Interviewer: This site on a bacterial DNA-binding protein mixes oily side chains with charged and polar ones, across helices and strands. How does a nanobody cover the former without stranding the latter away from water?

The target sequence is: MNQKSYIVNLGGLTDDDHPFGNVQGKATFRKLLDVVEAHPQYALFGISLADIEATDASFPRESVVAVAKHFKGERGFFLKDVKNRDLLDNWSYAAHAKDQPLTVWDGDNFEVIGPEISSSAKELLHYVLSKRSVTAAKVAETLEISVPNASTKLKKLLDQGYILRAEETAESGGIEYVYHAIGESA

The starting nanobody is: EVQLVESGGGVVQPGGSLRLSCAASGFTFALYDMYWYRQAAGIERELIARINVGGSTDYVDSVKGRFTISRDNSENTMYLQMNSLRAEDTGLYYCAAAVAPFFGSPEIDYWGQGTLVTVSS

Modelled complex:
């Protein structure tokens, strides 16, 4: 059930509390690649904005959003310690521009930024993020739909970069897919 | 058609109790965070309690320890148990549902019509 996340203090990589522009963005992208390569045991990376006062939209687009897109489906990146709405709005523009969602977490609370999705997809995503992990069987039961239909809906969220998937041992002893929130453990 | 229908409001003495219910239809209740808001005369509607999909609850300080929010997904119903009622608890109580953002006030997807609670001696 519990996936551990590796927490990266973004300010430590930038040495700047107001990083901006493509150049700083691409430099930070390279440093984030090094962090992921140094931590192969982690599927989830939390990007802390505790030491970031402000950014433009270009910096996150070329850094955190770009690395999330680069590893989509394999590694998940989420945001934490976001200070205010203005900062988040710039990061939302960045996520939208790259067609790559990110989820911001504060305890049990979360907000997804990035591209628009349908109401039904938003409802399912909210459910997965709230539960932290689900199977297609559980989703099928909750939505009163077939397991193949639930699996298709979950795979679409996976392919779009909203969630991750892992093979896990079922209680019955077989192998099943479990879909995981890109975020902190419950 | 989405509907949220509150019930259980009424007149009660200070120190008394009431239990509000919110019956939901027209959407998949189990996928939504649920909220109680209250509006006293001449005041903006205020959030007082939240219960998320996972069952975690939050309350404003003025009702902590006196009010309990709960949900029953099999009955598509949310509840608010209100104990130790005070005159300042008087107002319209609204049920609300959202797939919520977390900065600032939630962006509410659906509202109920409200049920009146009057606490008077």
């Amino acid at each position: 059930m519990n996936q551990k996340s590796y927490i990266v203090n973004l300010g430590g990589l930038t040495d700047d509390d107001h990083p901006f522009g493509n150049v700083q963005g691409k430099a930070t992208f390279r440093k984030l690649l090094d962090v992921v390569e140094a931590h192969p045991q982690y599927a989830l990376f939390g990007i802390s904005l505790a030491d970031i006062e402000a950014t433009d939209a270009s910096f996150p687009r070329e850094s955190v959003v770009a690395v999330a897109k680069h590893f989509k489906g394999e590694r998940g990146f989420f945001l934490k310690d976001v200070k205010n709405r203005d900062l988040l709005d710039n990061w939302s523009y960045a996520a939208h521009a790259k067609d790559q969602p990110l989820t911001v977490w504060d305890g049990d609370n979360f907000e997804v930024i990035g591209p628009e999705i349908s109401s039904s997809a938003k409802e399912l995503l909210h459910y997965v993020l709230s539960k932290r992990s689900v199977t297609a069987a559980k989703v099928a039961e909750t939505l009163e739909i077939s397991v193949p239909n639930a699996s298709t809906k979950l795979k679409k969220l996976l392919d779009q970069g909203y969630i991750l998937r892992a093979e896990e041992t079922a209680e019955s002893g077989g192998i099943e897919y479990v879909y995981h929130a890109i975020g902190e453990s419950a | 058609e989405v509907q949220l229908v509150e019930s259980g409001g009424g007149v009660v003495q200070p120190g008394g109790s009431l239990r509000l219910s919110c019956a939901a239809s027209g959407f998949t209740f189990a996928l939504y965070d649920m909220y109680w808001y209250r509006q006293a005369a001449g005041i903006e509607r205020e959030l007082i309690a939240r219960i998320n999909v996972g069952g975690s609850t939050d309350y404003v300080d003025s009702v902590k320890g006196r009010f309990t929010i709960s949900r029953d997904n099999s009955e598509n119903t949310m509840y608010l148990q209100m104990n130790s009622l005070r005159a300042e608890d008087t107002g319209l109580y609204y049920c609300a549902a959202a797939v919520a953002p977390f900065f600032g006030s939630p962006e509410i997807d659906y509202w109920g019509q409200g049920t009146l609670v009057t606490v008077s001696s």

Designer: That depends on each position's surroundings. All the structures and binding effects here are computed predictions, not measurements. Numbering runs sequentially along each chain rather than by an antibody scheme.

Interviewer: The first mutant has Tyr32Arg in CDR1 and Phe103Met in CDR3. The binder's Tyr32 lies against and hydrogen-bonds to target Glu123, while Phe103 touches target Leu88. What happens?

Designer: It is predicted to bind more weakly, so the start remains the baseline. The modelled placement is too uncertain to show which change is responsible.

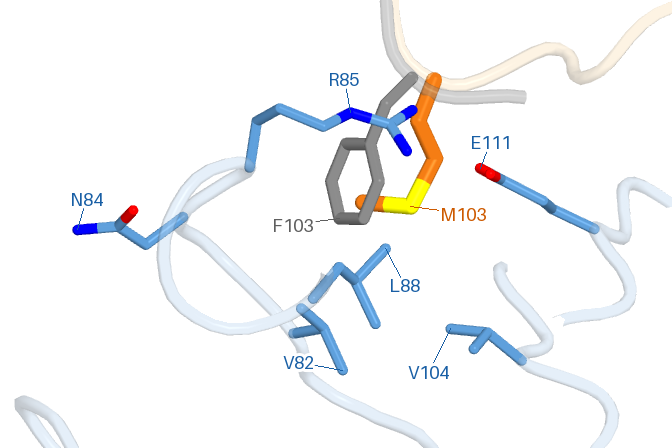
Phe103Met is shown with the old side chain gray, the new one orange, and target residues, including Leu88, Val104 and Glu111, blue. In every panel, a dashed line is a polar contact in that particular model; the text goes by what most predictions agree on, which may be fewer bonds.

Interviewer: What about Gly54Leu in CDR2 with Val99Lys in CDR3? Gly54 grazes target Ser130, and Val99 rests on target Lys122 and His126.

Designer: Weaker binding is predicted here too, with no dependable structure. The new lysine might be repelled by target Lys122, but the leucine could also be at fault.

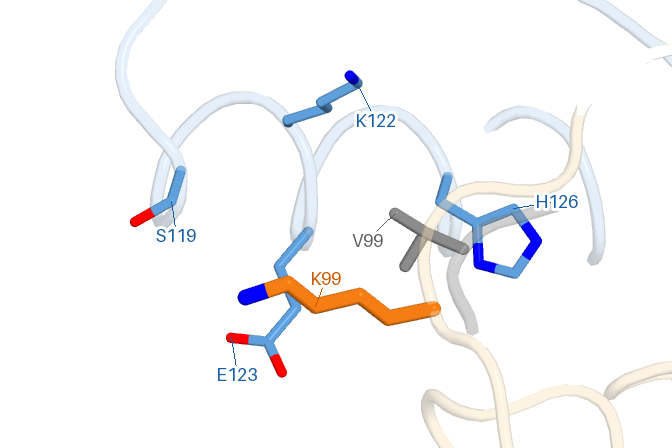
Val99Lys is shown with target Lys122, Glu123 and His126.

Interviewer: And Ala100Leu in CDR3, where the alanine only brushes target His126?

Designer: This mutant is predicted to bind far more tightly and becomes the baseline. Leu100 reaches target Phe110, Val112, Leu125, His126 and Leu129, and its backbone hydrogen-bonds to His126. Binder Pro101 gains a backbone bond with target Val112, though binder Ser56 loses its bond to target Asp108. Leucine probably fills a hydrophobic groove between strand and helix that alanine cannot reach.

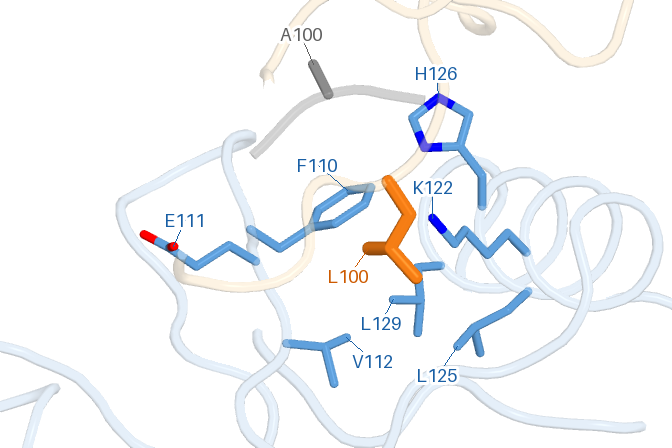
Ala100Leu is shown with target Phe110, Val112, Leu125 and His126, the old binder overlaid on the new pose.

Interviewer: Binder Phe103 now touches target Leu88, Asp89, Ser92 and Ile113, with a backbone bond to Val112. What does Phe103Leu do?

Designer: Predicted binding is about the same, so phenylalanine stays. Leucine keeps the backbone bond and the contacts with Leu88 and Ile113, suggesting that the ring's extra reach adds little.

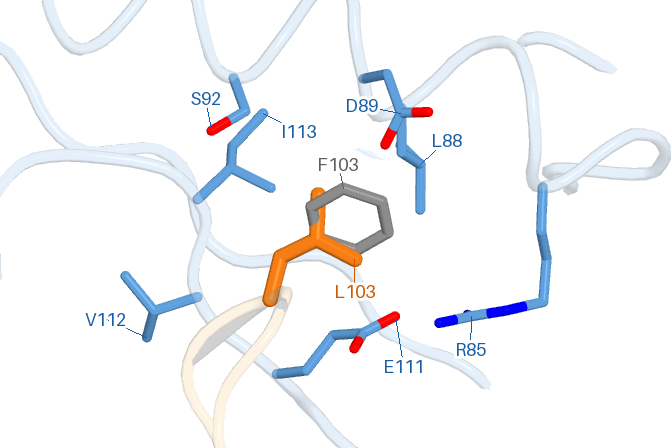
Phe103Leu is shown with target Leu88, Val112 and Ile113.

Interviewer: Suppose that position takes Phe103Arg, alongside Phe102Trp. Binder Phe102 lies against target Val112, Pro115, Glu116, Ile117 and Lys122.

Designer: The pair is predicted to bind more weakly. Trp102 adds target Leu125, Tyr162 and a hydrogen bond to the Gly114 backbone. Arg103 forms salt bridges with target Asp89 and Glu111, but sits near Arg85. Repulsion there, or the cost of partly burying a charge, may outweigh the gains, though neither change is isolated.

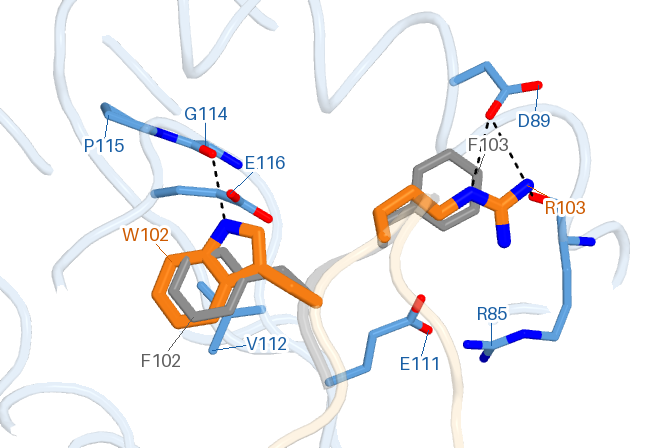
Phe102Trp and Phe103Arg are shown with target Arg85, Asp89, Glu111 and Gly114.

Interviewer: How does Phe102Tyr fare with Asp33Tyr? Asp33, in CDR1, hydrogen-bonds to target His126.

Designer: That mutant is predicted to bind far more weakly, and it cannot be placed reliably. Replacing a short hydrogen-bond partner with a bulky ring could be costly, but Tyr102 may contribute.

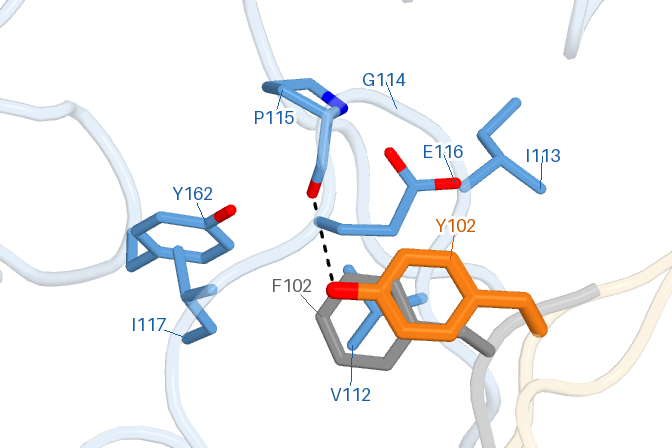
Phe102Tyr is shown with target Val112, Pro115, Glu116 and Ile117.

Interviewer: Take Leu31Ser, in CDR1. The leucine sits against target Glu123, Tyr127 and Leu143.

Designer: Much weaker binding is predicted. Ser31 keeps Glu123 and gains a backbone hydrogen bond to target His126, but loses Tyr127 and Leu143. Binder Thr28 also gains a bond to Glu123. Those polar contacts apparently cannot replace the hydrophobic packing.

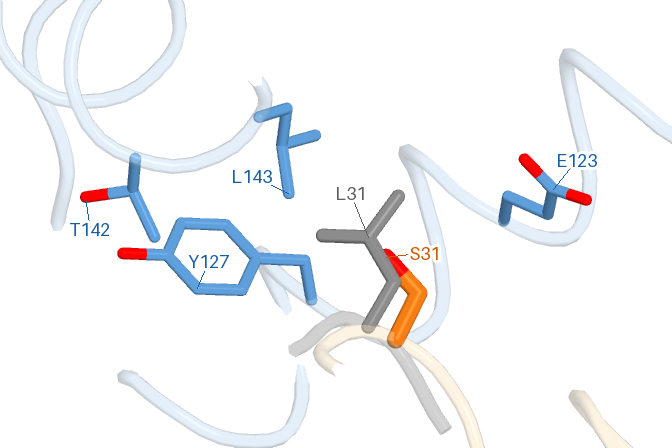
Leu31Ser is shown with target Glu123, Tyr127 and Leu143.

Interviewer: Ser105, in CDR3, hydrogen-bonds to target Glu116. What follows from Ser105Ala?

Designer: Predicted binding hardly moves, and the baseline stands. Alanine loses the bond and only skims Glu116. Water may satisfy that glutamate about as well as serine does.

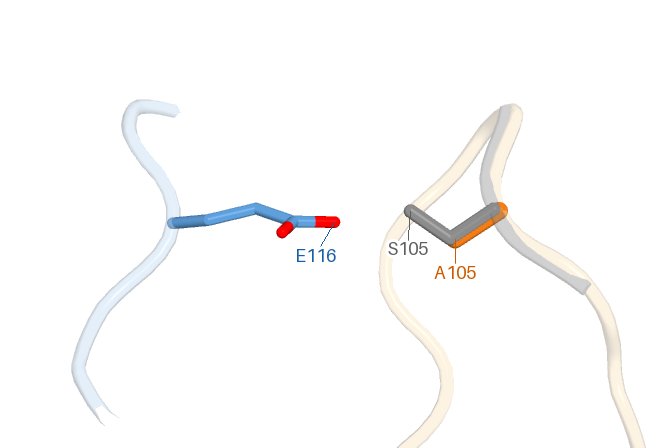
Ser105Ala is shown with target Glu116.

Interviewer: What about Val99His with Phe102Met? Val99 touches target Lys122, Glu123 and His126, and Phe102 still covers the patch around target Pro115.

Designer: Together they are predicted to bind far more weakly, with no trustworthy contacts to read. Histidine may be too large or polar for valine's place against the helix, but its effect cannot be separated from methionine's.

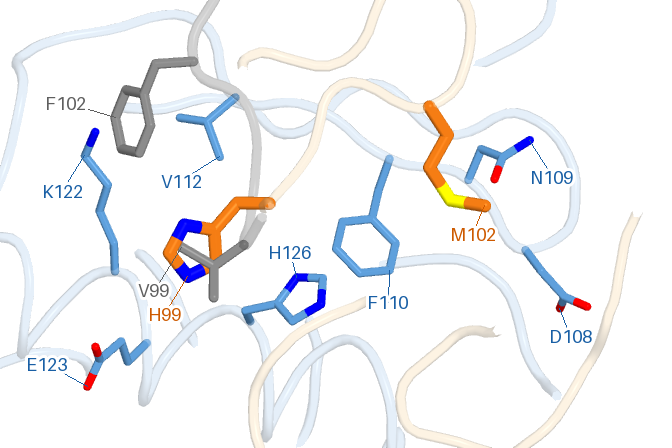
Val99His and Phe102Met are overlaid on the baseline pose, with target Phe110, Lys122, Glu123 and His126.

Interviewer: Binder Pro101 touches target Glu111 and pairs its backbone with Val112. How does Pro101Ile compare?

Designer: It is predicted to bind about equally well, so proline stays. Ile101 keeps the backbone bond and reaches target Phe110, Lys122, Leu125 and His126, while binder Leu100 gives up Phe110, Val112 and Leu125. The neighbours seem to trade places in the groove for little net gain.

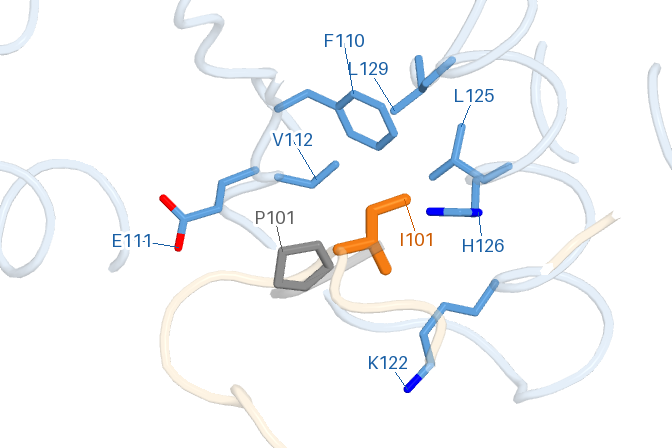
Pro101Ile is shown with target Phe110, Lys122, Leu125 and His126.

Interviewer: And Leu100Pro with Pro101Val, starting from Leu100 in the groove and Pro101 beside target Glu111?

Designer: The prediction is far weaker binding, without a reliable arrangement. Proline lacks leucine's reach and restricts the backbone, so the pair may empty the groove or reshape the loop.

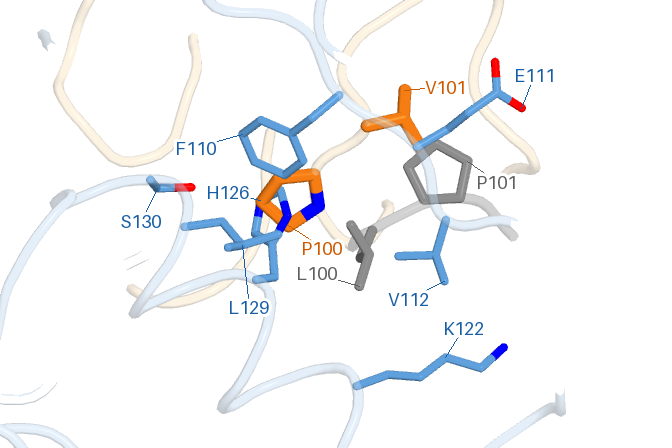
Leu100Pro and Pro101Val are overlaid on the baseline pose, with target Phe110, Val112, His126 and Leu129.

Interviewer: Return to binder Tyr32, which touches and hydrogen-bonds to target Glu123. What does Tyr32His do?

Designer: It is predicted to bind more weakly. Histidine still touches Glu123 but loses the bond, although binder Thr28 picks one up. Tyrosine's longer reach probably suits that carboxylate better.

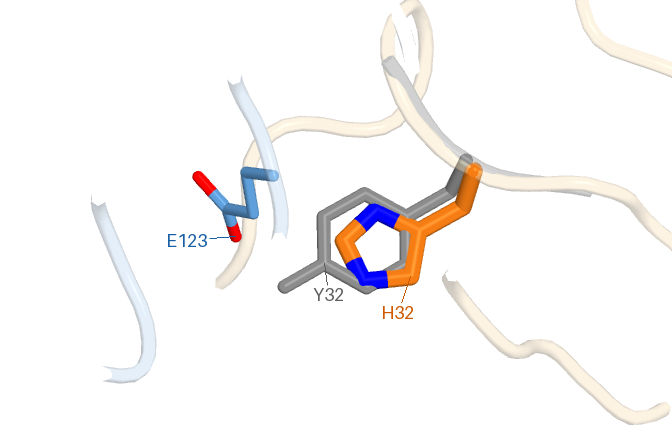
Tyr32His is shown with target Glu123.

Interviewer: In CDR2, Val53 rests on target Tyr127 and Ser130. What about Val53Asn?

Designer: This one is predicted to bind much more weakly. Asparagine hydrogen-bonds to Ser130 but gives up the packing on Tyr127. As at binder position 31, nonpolar contact with that ring seems worth more than a new polar bond.

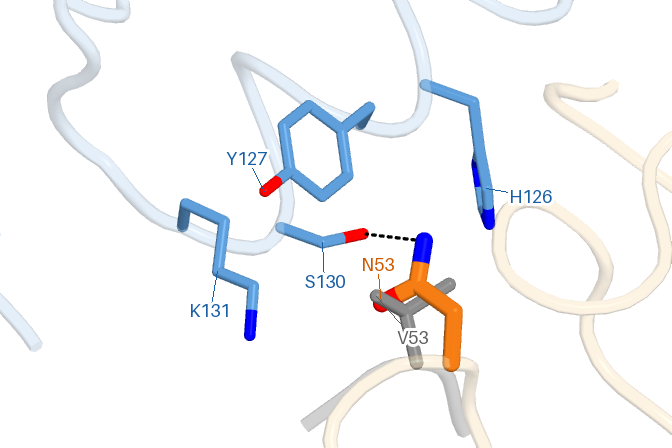
Val53Asn is shown with target Tyr127 and Ser130.

Interviewer: Thr28, in CDR1, has only glancing contact with target Thr142 and Leu143. Does Thr28Val matter?

Designer: Predicted binding is essentially unchanged, and threonine stays. Valine merely grazes Thr142, so it probably buries too little surface to help.

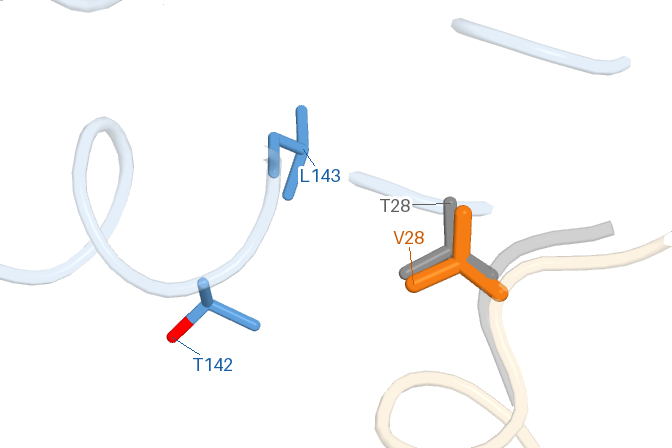
Thr28Val is shown with target Thr142 and Leu143.

Interviewer: Consider Leu31Met with Pro101Leu. Leu31 meets target Glu123, Tyr127 and Leu143, while Pro101 meets target Glu111 and bonds to the Val112 backbone.

Designer: The mutant is predicted to bind more tightly, and both changes join the baseline. Met31 keeps leucine's partners, adding target Thr142 and a backbone bond to His126. Leu101 keeps the Val112 bond, touches target Lys122, and takes over Phe110, Val112 and Leu125 from binder Leu100. Binder Ser56 regains its bond to target Asp108. Isoleucine makes a similar trade without benefit, which hints at a role for methionine, but leucine's shape may simply fit better.

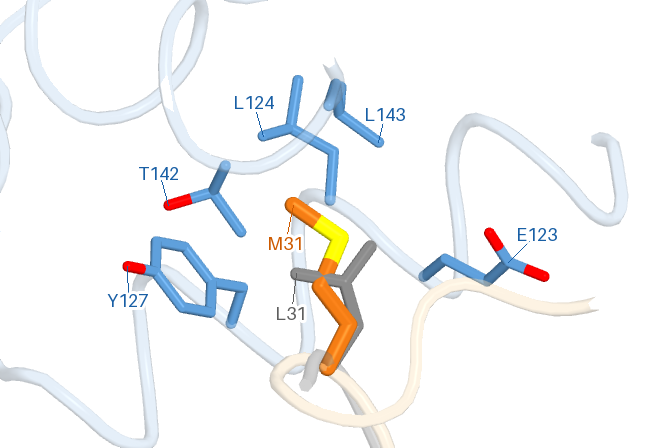
Leu31Met is shown with target Glu123, Tyr127, Thr142 and Leu143.

Interviewer: What of Gly54Ala with Phe102Lys? Gly54 just reaches target Ser130, and Phe102 contacts target Val112, Pro115, Glu116, Ile117 and Lys122.

Designer: Tighter binding is predicted, making this the baseline. Ala54 still only brushes Ser130, while Lys102 lies against target Glu111. Binder Phe103 gains target Val104 and Asp106 but loses Asp89 and its backbone bond with Val112, and binder Leu100 regains a backbone bond to target His126. A positive charge may suit this acidic stretch, or the loop's rearrangement may help, but neither change earns the credit alone.

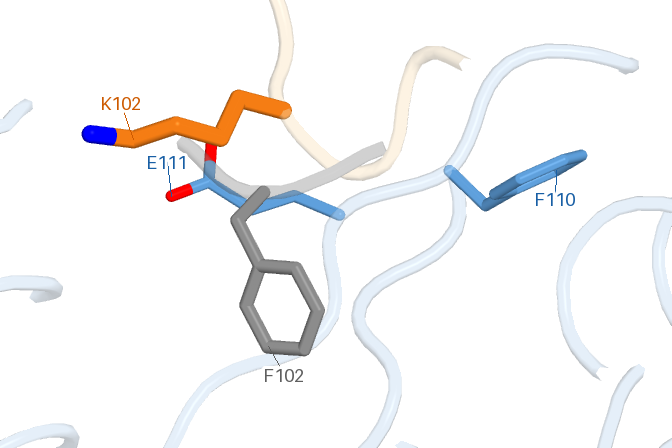
Phe102Lys is shown with target Phe110 and Glu111, the old binder overlaid on the new pose.

Interviewer: And Val53Tyr with Leu101Glu? Val53 touches target Tyr127 and Ser130, and Leu101 now sits among target Phe110, Val112, Lys122 and His126.

Designer: It is predicted to bind far more weakly, with no dependable placement, so the baseline holds. Burying a carboxylate in the groove is likely to be costly, and tyrosine may crowd valine's spot.

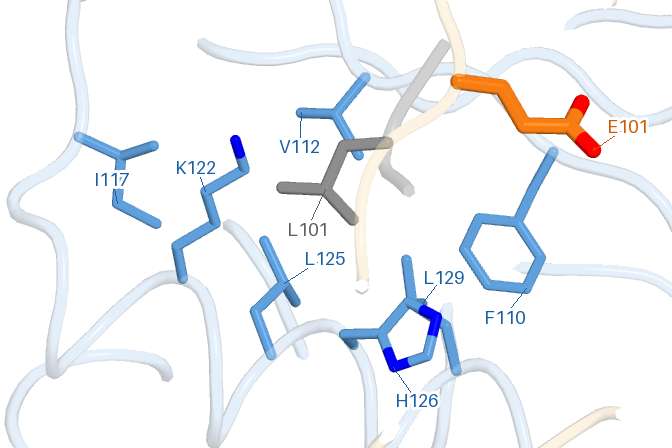
Leu101Glu is overlaid on the baseline pose, with target Phe110, Val112, Lys122 and Leu125.

Interviewer: Which design comes out best overall?

Designer: The one carrying Leu31Met, Gly54Ala, Ala100Leu, Pro101Leu and Phe102Lys. It is predicted to bind far more tightly than the start, with a confidently modelled interface.

Its sequence is: EVQLVESGGGVVQPGGSLRLSCAASGFTFAMYDMYWYRQAAGIERELIARINVAGSTDYVDSVKGRFTISRDNSENTMYLQMNSLRAEDTGLYYCAAAVLLKFGSPEIDYWGQGTLVTVSS

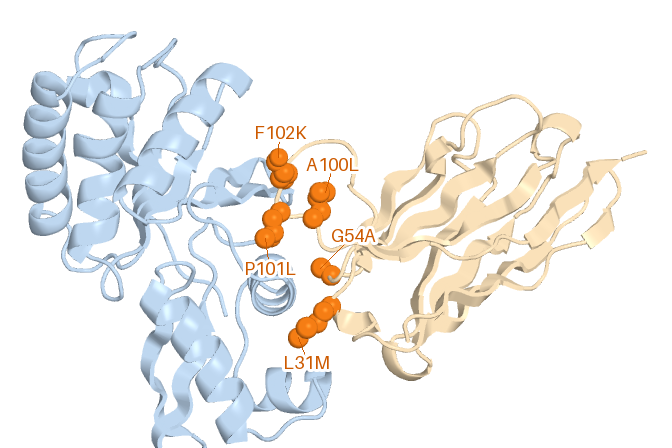
The whole complex is shown with the target pale blue, the binder pale orange, and side chains that differ from the start as orange spheres.

Interviewer: So what does this target want from a binder?

Designer: The predictions favor a hydrophobic CDR3 side chain in the groove between target Phe110 and Val112 and the helix bearing His126. Leucine at binder position 100 gives the clearest single gain, though Leu101 occupies the groove in the best design, its backbone paired with Val112. They also favor nonpolar cover for target Tyr127, from leucine or methionine at binder position 31 and valine at 53.

Around those contacts, they favor keeping binder Tyr32 bonded to target Glu123 and, on evidence from paired changes only, binder Asp33 and Val99 beside target His126. Binder position 103 accepts phenylalanine or leucine, 102 need not be aromatic, and 28 and 105 tolerate the small changes tried.

The predictions argue against trading packing for small polar side chains at 31 or 53. Less certainly, they discourage proline at 100, a negative charge at 101, arginine at 103, and large polar residues at 99.